# Side-chain swaps in a minibinder against DNA primase

The target is DNA primase from Gammaproteobacteria.

Target sequence: MSQLSQLRSPAAVQAAIDEFVQLGRTKFLARHGYGKSRDFLVRDPKTGTDCDSKAIAGVAFGKQFPEQGPLTADSFSGGEATVVPALTRLGFRIIRIGEDWSEEEVLATVEDYFDMLRAEAAGEPYNKSEHNQALRQLLNGRSKSSVELKHQNISAVLDALGLPYINGYKPRGNSQLLLRKSVHAYVLGHCCK

Starting binder sequence: QDVEAAFDELIDALRRDLSPEMAWLFIYFIRRYRRRHGGSSAAEKRAFIRKVYRILRRLGFKP

A model of the two together, with the target as the first chain:
Amino acid sequence: MSQLSQLRSPAAVQAAIDEFVQLGRTKFLARHGYGKSRDFLVRDPKTGTDCDSKAIAGVAFGKQFPEQGPLTADSFSGGEATVVPALTRLGFRIIRIGEDWSEEEVLATVEDYFDMLRAEAAGEPYNKSEHNQALRQLLNGRSKSSVELKHQNISAVLDALGLPYINGYKPRGNSQLLLRKSVHAYVLGHCCK
Amino acid sequence: QDVEAAFDELIDALRRDLSPEMAWLFIYFIRRYRRRHGGSSAAEKRAFIRKVYRILRRLGFKP
């Protein structure tokens, strides 16, 4: 906890990332005694490689403080989430693994969904794959299939309201509260400004 | 009362009372129902109209 607040060198973080990229994930984690991150990755600004956030922070500490050496995996009593503020403070981009999408990602996805639904309602053609590809350029490294699932989550919210949804996106549940609120706001004509 | 007239009255009310961003979705919903369920009884069609009003009330609109 307090040790991570002493991590002040972006150069030390970049050096840990560079080693990760050079060795590859498996060798890097094994060399430093870390498991795979489950919740957060840090993106290499130079190559776009997503790196395990705890391992990077721990190795970066040793790069900054060679006398003390790297932090061990056991040093993170608050878990992976404790590295997020430290790495963000130093200007590094954190990628959240799993289902929680940012407000910006959710809003972009909802707008994209309703653009397609409006075209469907008007009898106008649209291309789901082109929409998916364009949308992904606004997202934080989300896969084609994760975007498809998010679209199916929006269908599930609409279906729960008793409203029509895109024929090609069958409802699938398990959506975050932010997504549900954003769909409700869109339907009510209250775009967040 | 003619149920088709009730559909038309509902669509007209939606266009009058809702923003265009809201109205298009409900109008699409109603028109899609009419296409798919043209053979349904008048009672079933009136139940759908009541369903649309119920959804509008849940969303905070007073029909």

Every structure here is modelled, and every binding outcome is a prediction drawn from such a model, not a measurement.

1. With F29I+R32I, computed binding goes down sharply from the starting design, the first incumbent. In the binder's second helix, Phe29 covers the target loop at Gly162, Leu163 and Pro164, and Arg32 also meets that proline. The mutant has no reliable pose, perhaps because the shorter, branched isoleucines cover this loop poorly.

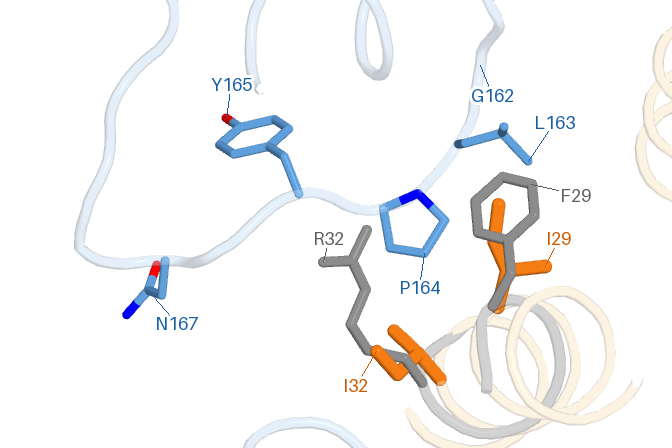
F29I+R32I beside target Gly162, Leu163 and Pro164, with old side chains gray, new ones orange and target residues blue. Only one of the repeated predictions is pictured each time, with dashes for its possible hydrogen bonds; the text counts only contacts that most of the models share.

2. W24D+L25F+F29L also sends computed binding far down. Binder Trp24, in the second helix, lies against target Phe114, Leu117, Arg118 and Ala121, while its neighbour Leu25 touches target Pro164 and Val187. Burying aspartate's charge on a largely nonpolar patch is probably costly, though the other swaps may contribute.

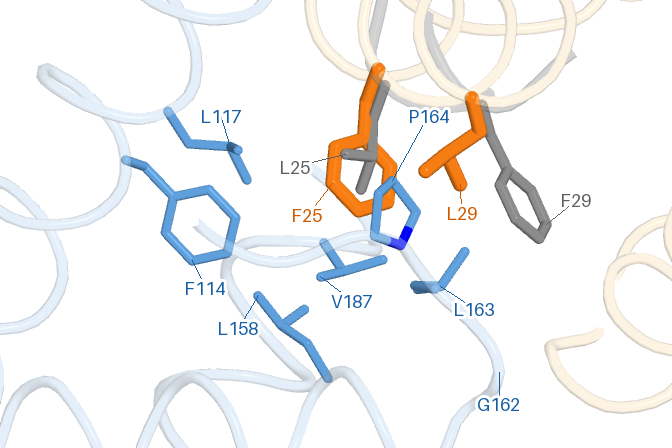
L25F+F29L laid onto the incumbent's pose, near target Leu163, Pro164 and Val187.

3. Computed binding goes down steeply for Y28F+R32P+F61W. Binder Tyr28 rests on target Ala121 and Pro164, and Phe61, in a binder loop, on target Leu188. The mutant cannot be placed confidently. Proline lacks the amide hydrogen needed for helical hydrogen bonding, so it may distort the second helix.

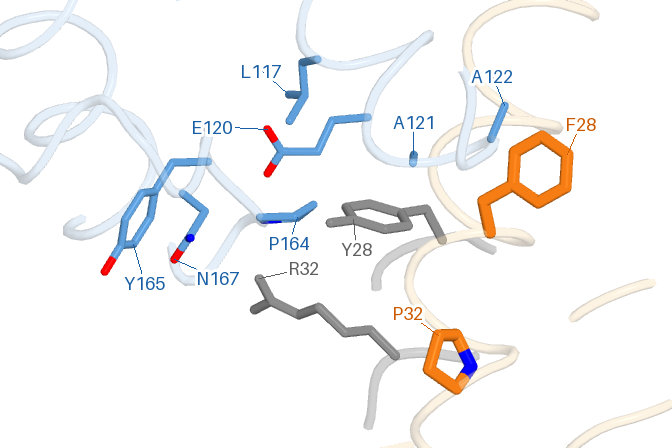
Y28F+R32P near target Glu120, Ala121 and Pro164.

4. Y28V+R58M+F61L takes computed binding a long way down. Arg58, in the binder's third helix, hydrogen-bonds to the backbone of target Leu161, a role methionine cannot fill. The other swaps replace aromatic rings with smaller groups, which plausibly weakens packing as well.

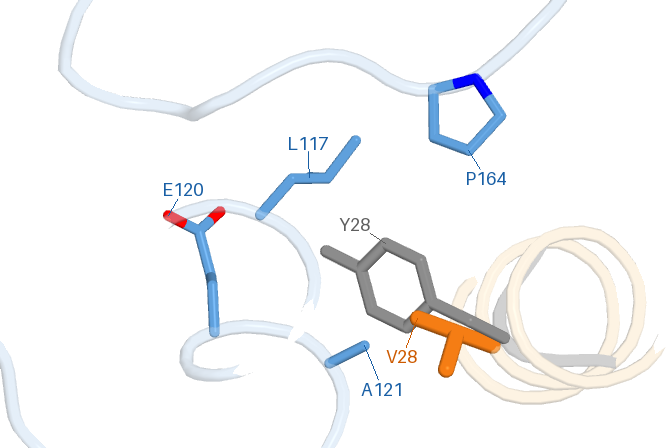
Y28V superimposed on the incumbent's pose, with target Leu117, Glu120, Ala121 and Pro164.

5. For F26V+L59M, computed binding goes down, though less severely. Binder Phe26 contacts target Leu163, and binder Leu59, in the third helix, contacts target Leu188. Both replacements remain hydrophobic, yet no dependable pose emerges, suggesting that reach and shape also matter.

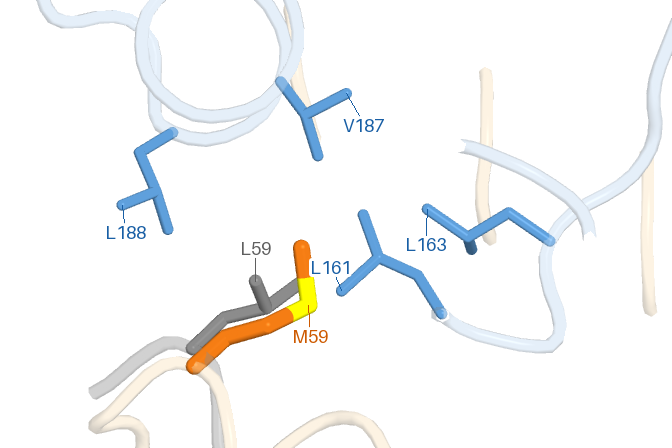
L59M among target Leu161, Leu163, Val187 and Leu188.

6. L25G+R58Q drives computed binding down heavily. Glycine removes the binder side chain that meets target Pro164 and Val187, and it tends to loosen helices. Glutamine can donate hydrogen bonds but may be too short to reach the backbone of target Leu161.

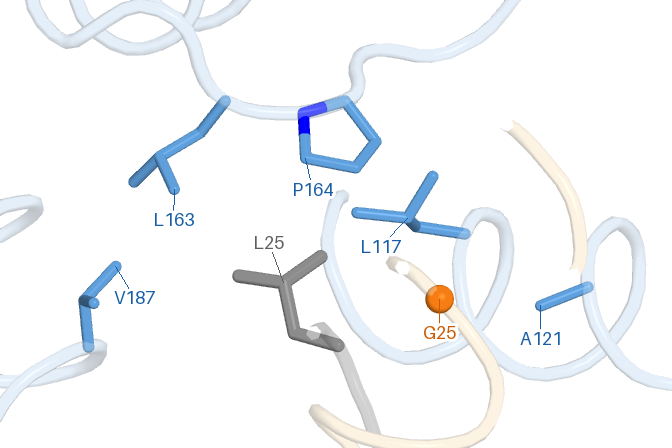
L25G facing target Leu117, Pro164 and Val187.

7. In W24F+L25K+R32G, computed binding again goes far down, and the mutant's placement is uncertain. Lysine brings a charge where binder Leu25 makes nonpolar contacts, while glycine removes a side chain resting on target Pro164. Either could be responsible, as could the smaller ring at binder position 24.

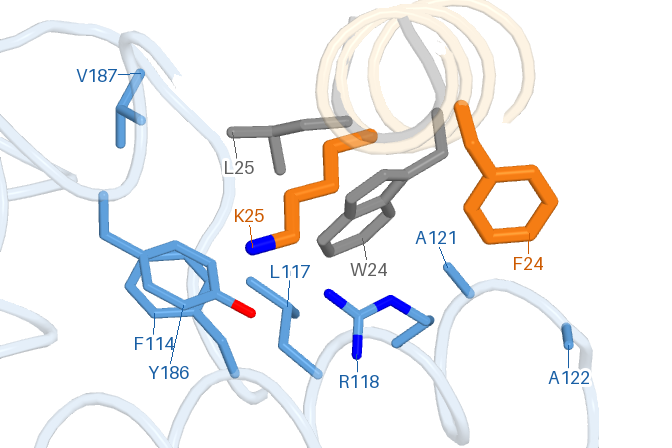
W24F+L25K laid onto the incumbent's pose, near target Phe114, Leu117, Ala121 and Val187.

8. Computed binding goes down with W24Q+R58E. Glutamine offers less nonpolar surface than tryptophan to the target helix around Leu117, and charged glutamate cannot donate arginine's hydrogen bond to target Leu161. Without a trustworthy pose, both explanations remain inferences.

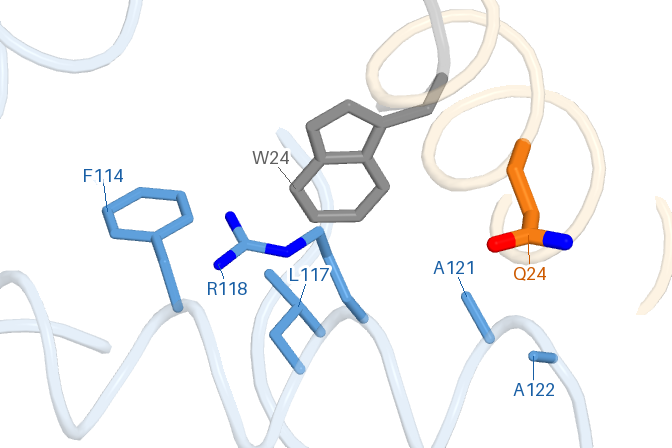
W24Q beside target Phe114, Leu117, Arg118 and Ala121.

9. Y28R+I55V brings computed binding down markedly. Ile55, in the binder's third helix, sits against target Gly162 and Leu163, and valine trims it by a carbon. Arginine replaces the ring lying on target Ala121 and Pro164 with a flexible, charged chain that may fit them less well.

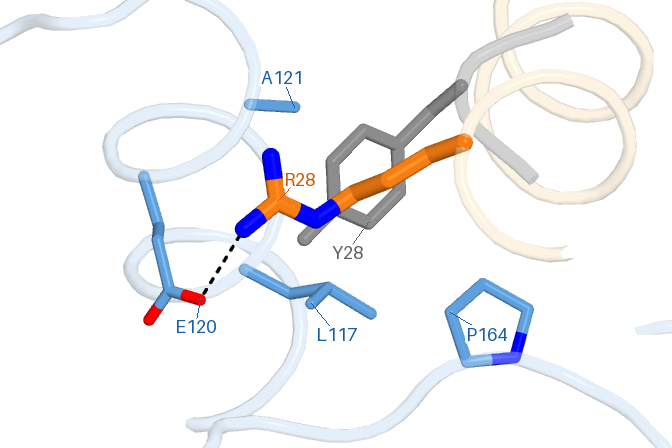
Y28R near target Leu117, Glu120, Ala121 and Pro164.

10. With W24Y+R32V, computed binding goes down by a wide margin, leaving the starting design as the incumbent. Tyrosine keeps an aromatic ring for the patch around target Phe114, while valine may fall short of target Pro164. No confidently modelled contacts show which matters more.

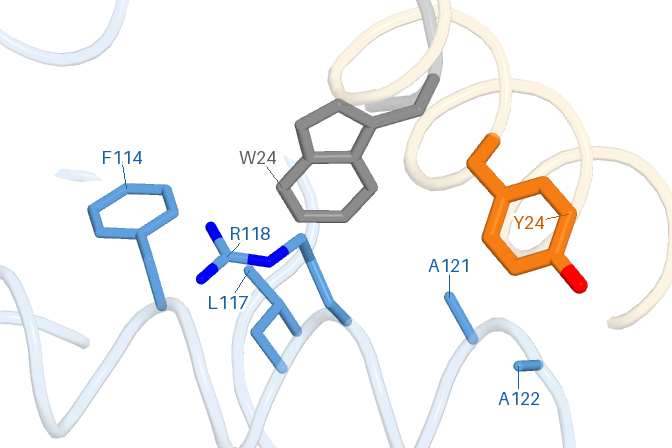
W24Y against target Phe114, Leu117, Arg118 and Ala121.

11. M22W+W24E+L59M pushes computed binding far down. Binder Met22, in the second helix, shares target Leu188 with binder Leu59. A bulky tryptophan might crowd that spot, and glutamate may suit the nearby nonpolar surface poorly despite the positive charge of target Arg118.

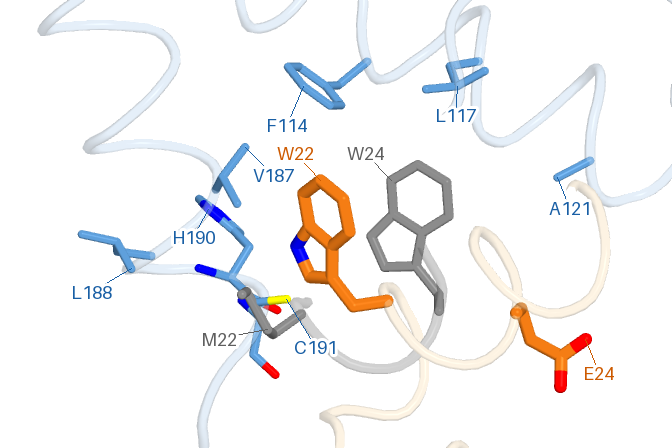
M22W+W24E with target Phe114, Leu117, Val187 and Leu188.

12. With W24L+I55T, computed binding goes up substantially, and this mutant becomes the incumbent. Binder Leu24 sits on target Ala121 and Ala122, giving up tryptophan's contacts with Phe114, Leu117 and Arg118. Binder Thr55 still touches target Leu163 and adds a hydrogen bond to the backbone of Leu161, something isoleucine's side chain cannot do. The pose shifts, so that the backbone of binder Arg16 hydrogen-bonds to target Lys193, and binder Ser19 to the backbones of target His190 and Cys191. Meanwhile binder Met22, Leu25 and Arg32 leave target Leu188, Val187 and Pro164, respectively. The gain may come from this reseating, but neither swap can be credited alone.

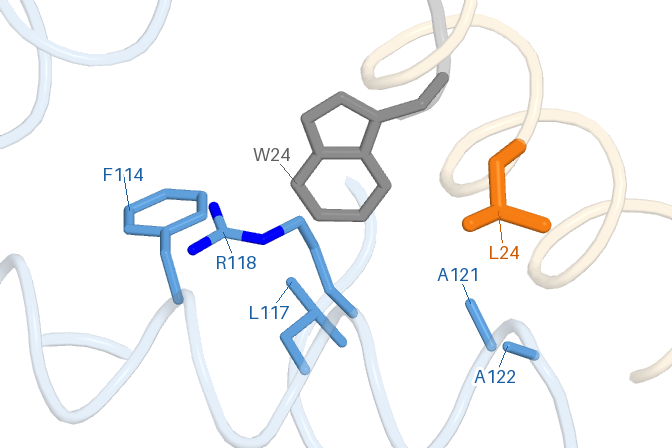
W24L beside target Phe114, Leu117, Arg118, Ala121 and Ala122.

13. L24M+F29H+F61M moves computed binding down from the new incumbent. Binder Met24 keeps both target alanines and adds Arg118, while binder Met61 retains phenylalanine's contact with target Cys191. Binder His29 holds target Pro164 but loses Leu163, and binder Leu25 and Leu59 part from target Arg118 and Cys191, respectively. Thinner packing overall is a plausible cause.

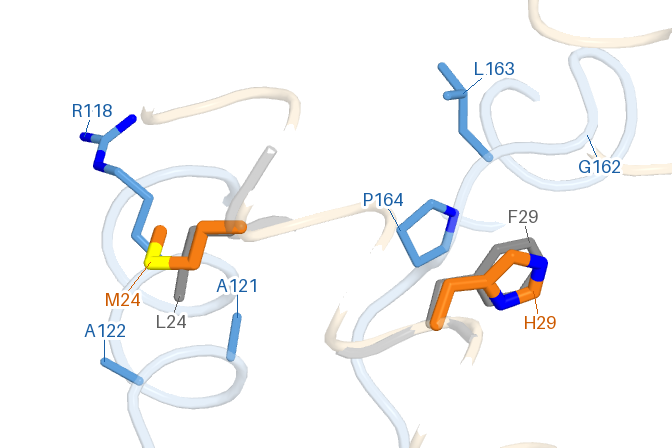
L24M+F29H near target Arg118, Ala121, Ala122, Leu163 and Pro164.

14. Computed binding goes down sharply for L24V+F26M+R32L, which has no reliable pose. In the incumbent, binder Arg32 forms a salt bridge with target Glu120, hydrogen-bonds to the backbone of Tyr165 and touches Asn167. Leucine can make neither polar interaction. The other swaps may also weaken binder Leu24's fit on the target alanines and binder Phe26's on target Leu163 and Pro164.

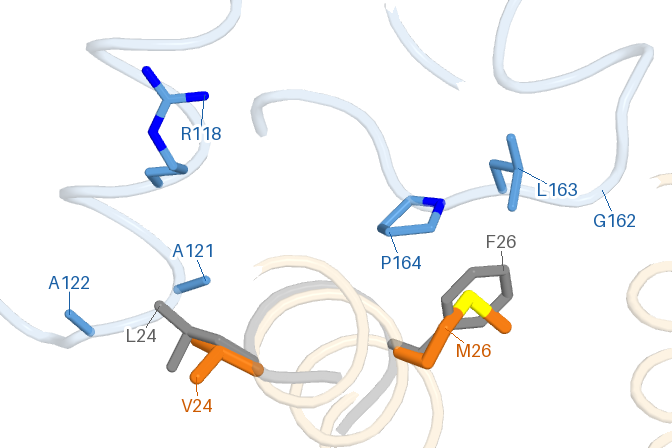
L24V+F26M with target Ala121, Ala122, Leu163 and Pro164.

15. For E21F+F29H+G38P, computed binding goes up, and these swaps are kept. Glu21, in the binder's second helix, lies against target Arg118 and His190, with a salt bridge to that arginine and a hydrogen bond to Tyr186. Binder Phe21 exchanges the polar bonds for packing against all of these residues and target Phe114. Binder His29 again keeps target Pro164 and loses Leu163, but here it hydrogen-bonds to the backbone of Gly162. Binder loop position 38 makes no lasting target contact as glycine or proline. Binder Thr55 gains target Gly162, while binder Leu25 loses target Phe114 and Arg118. An aromatic ring probably suits the ring-rich patch, although no mutant isolates its contribution.

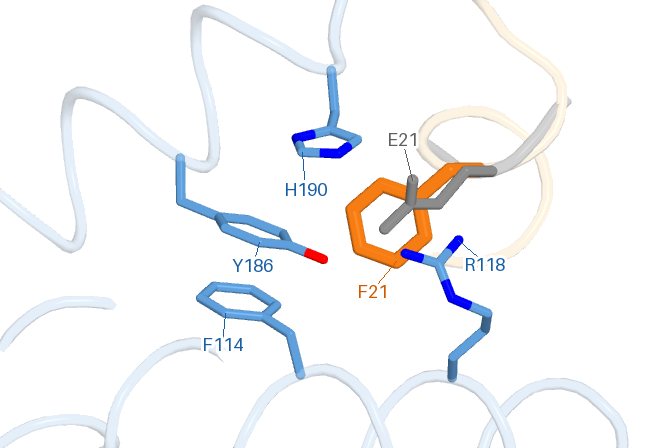
E21F among target Phe114, Arg118, Tyr186 and His190.

The best design overall carries E21F+W24L+F29H+G38P+I55T. Its interface is confidently modelled, and its predicted binding is far above that of the starting design.

Final binder sequence: QDVEAAFDELIDALRRDLSPFMALLFIYHIRRYRRRHPGSSAAEKRAFIRKVYRTLRRLGFKP

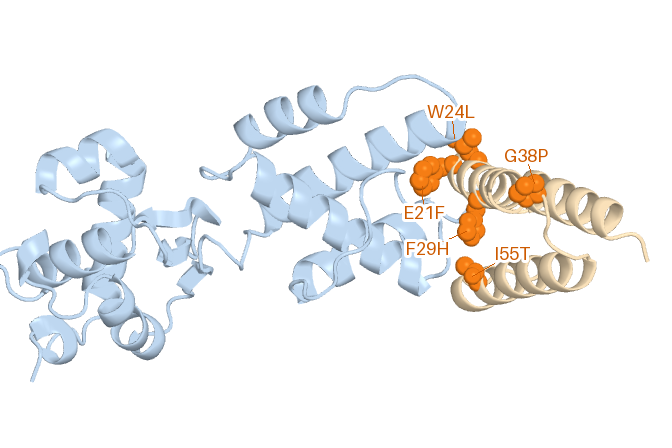
The whole final complex, with the target pale blue, the binder pale orange and side chains that differ from the start as orange spheres.

For this target, the predictions favor a largely nonpolar helical face edged with hydrogen bonds. On the binder's second helix, that means an aromatic ring at 21 for target Phe114, Arg118, Tyr186 and His190, leucine at 24 for target Ala121 and Ala122, and hydrophobic side chains at 25 and 26 for target Leu117, Leu163 and Pro164. Binder Met22, Leu59 and Phe61 gather around target Cys191.

Among polar contacts, the favored design pairs binder Tyr28 and Arg32 with target Glu120, and binder Arg36 with target Asn167. Binder Ser19, His29, Arg32 and Arg58 bond to the target's backbone, and the backbones of binder Arg15 and Arg16 to target Lys193. The small binder Thr55 ends up packed against target Gly162 and Leu163, without its earlier hydrogen bond.

The predictions disfavor mutants with a charge at binder position 24 or 25, glycine or proline within the second helix, or a replacement for Tyr28, Arg32 or Arg58. Because swaps always come in groups, these preferences are inferred, and F29H, present in both a loss and a gain, shows why each must be judged with its companions.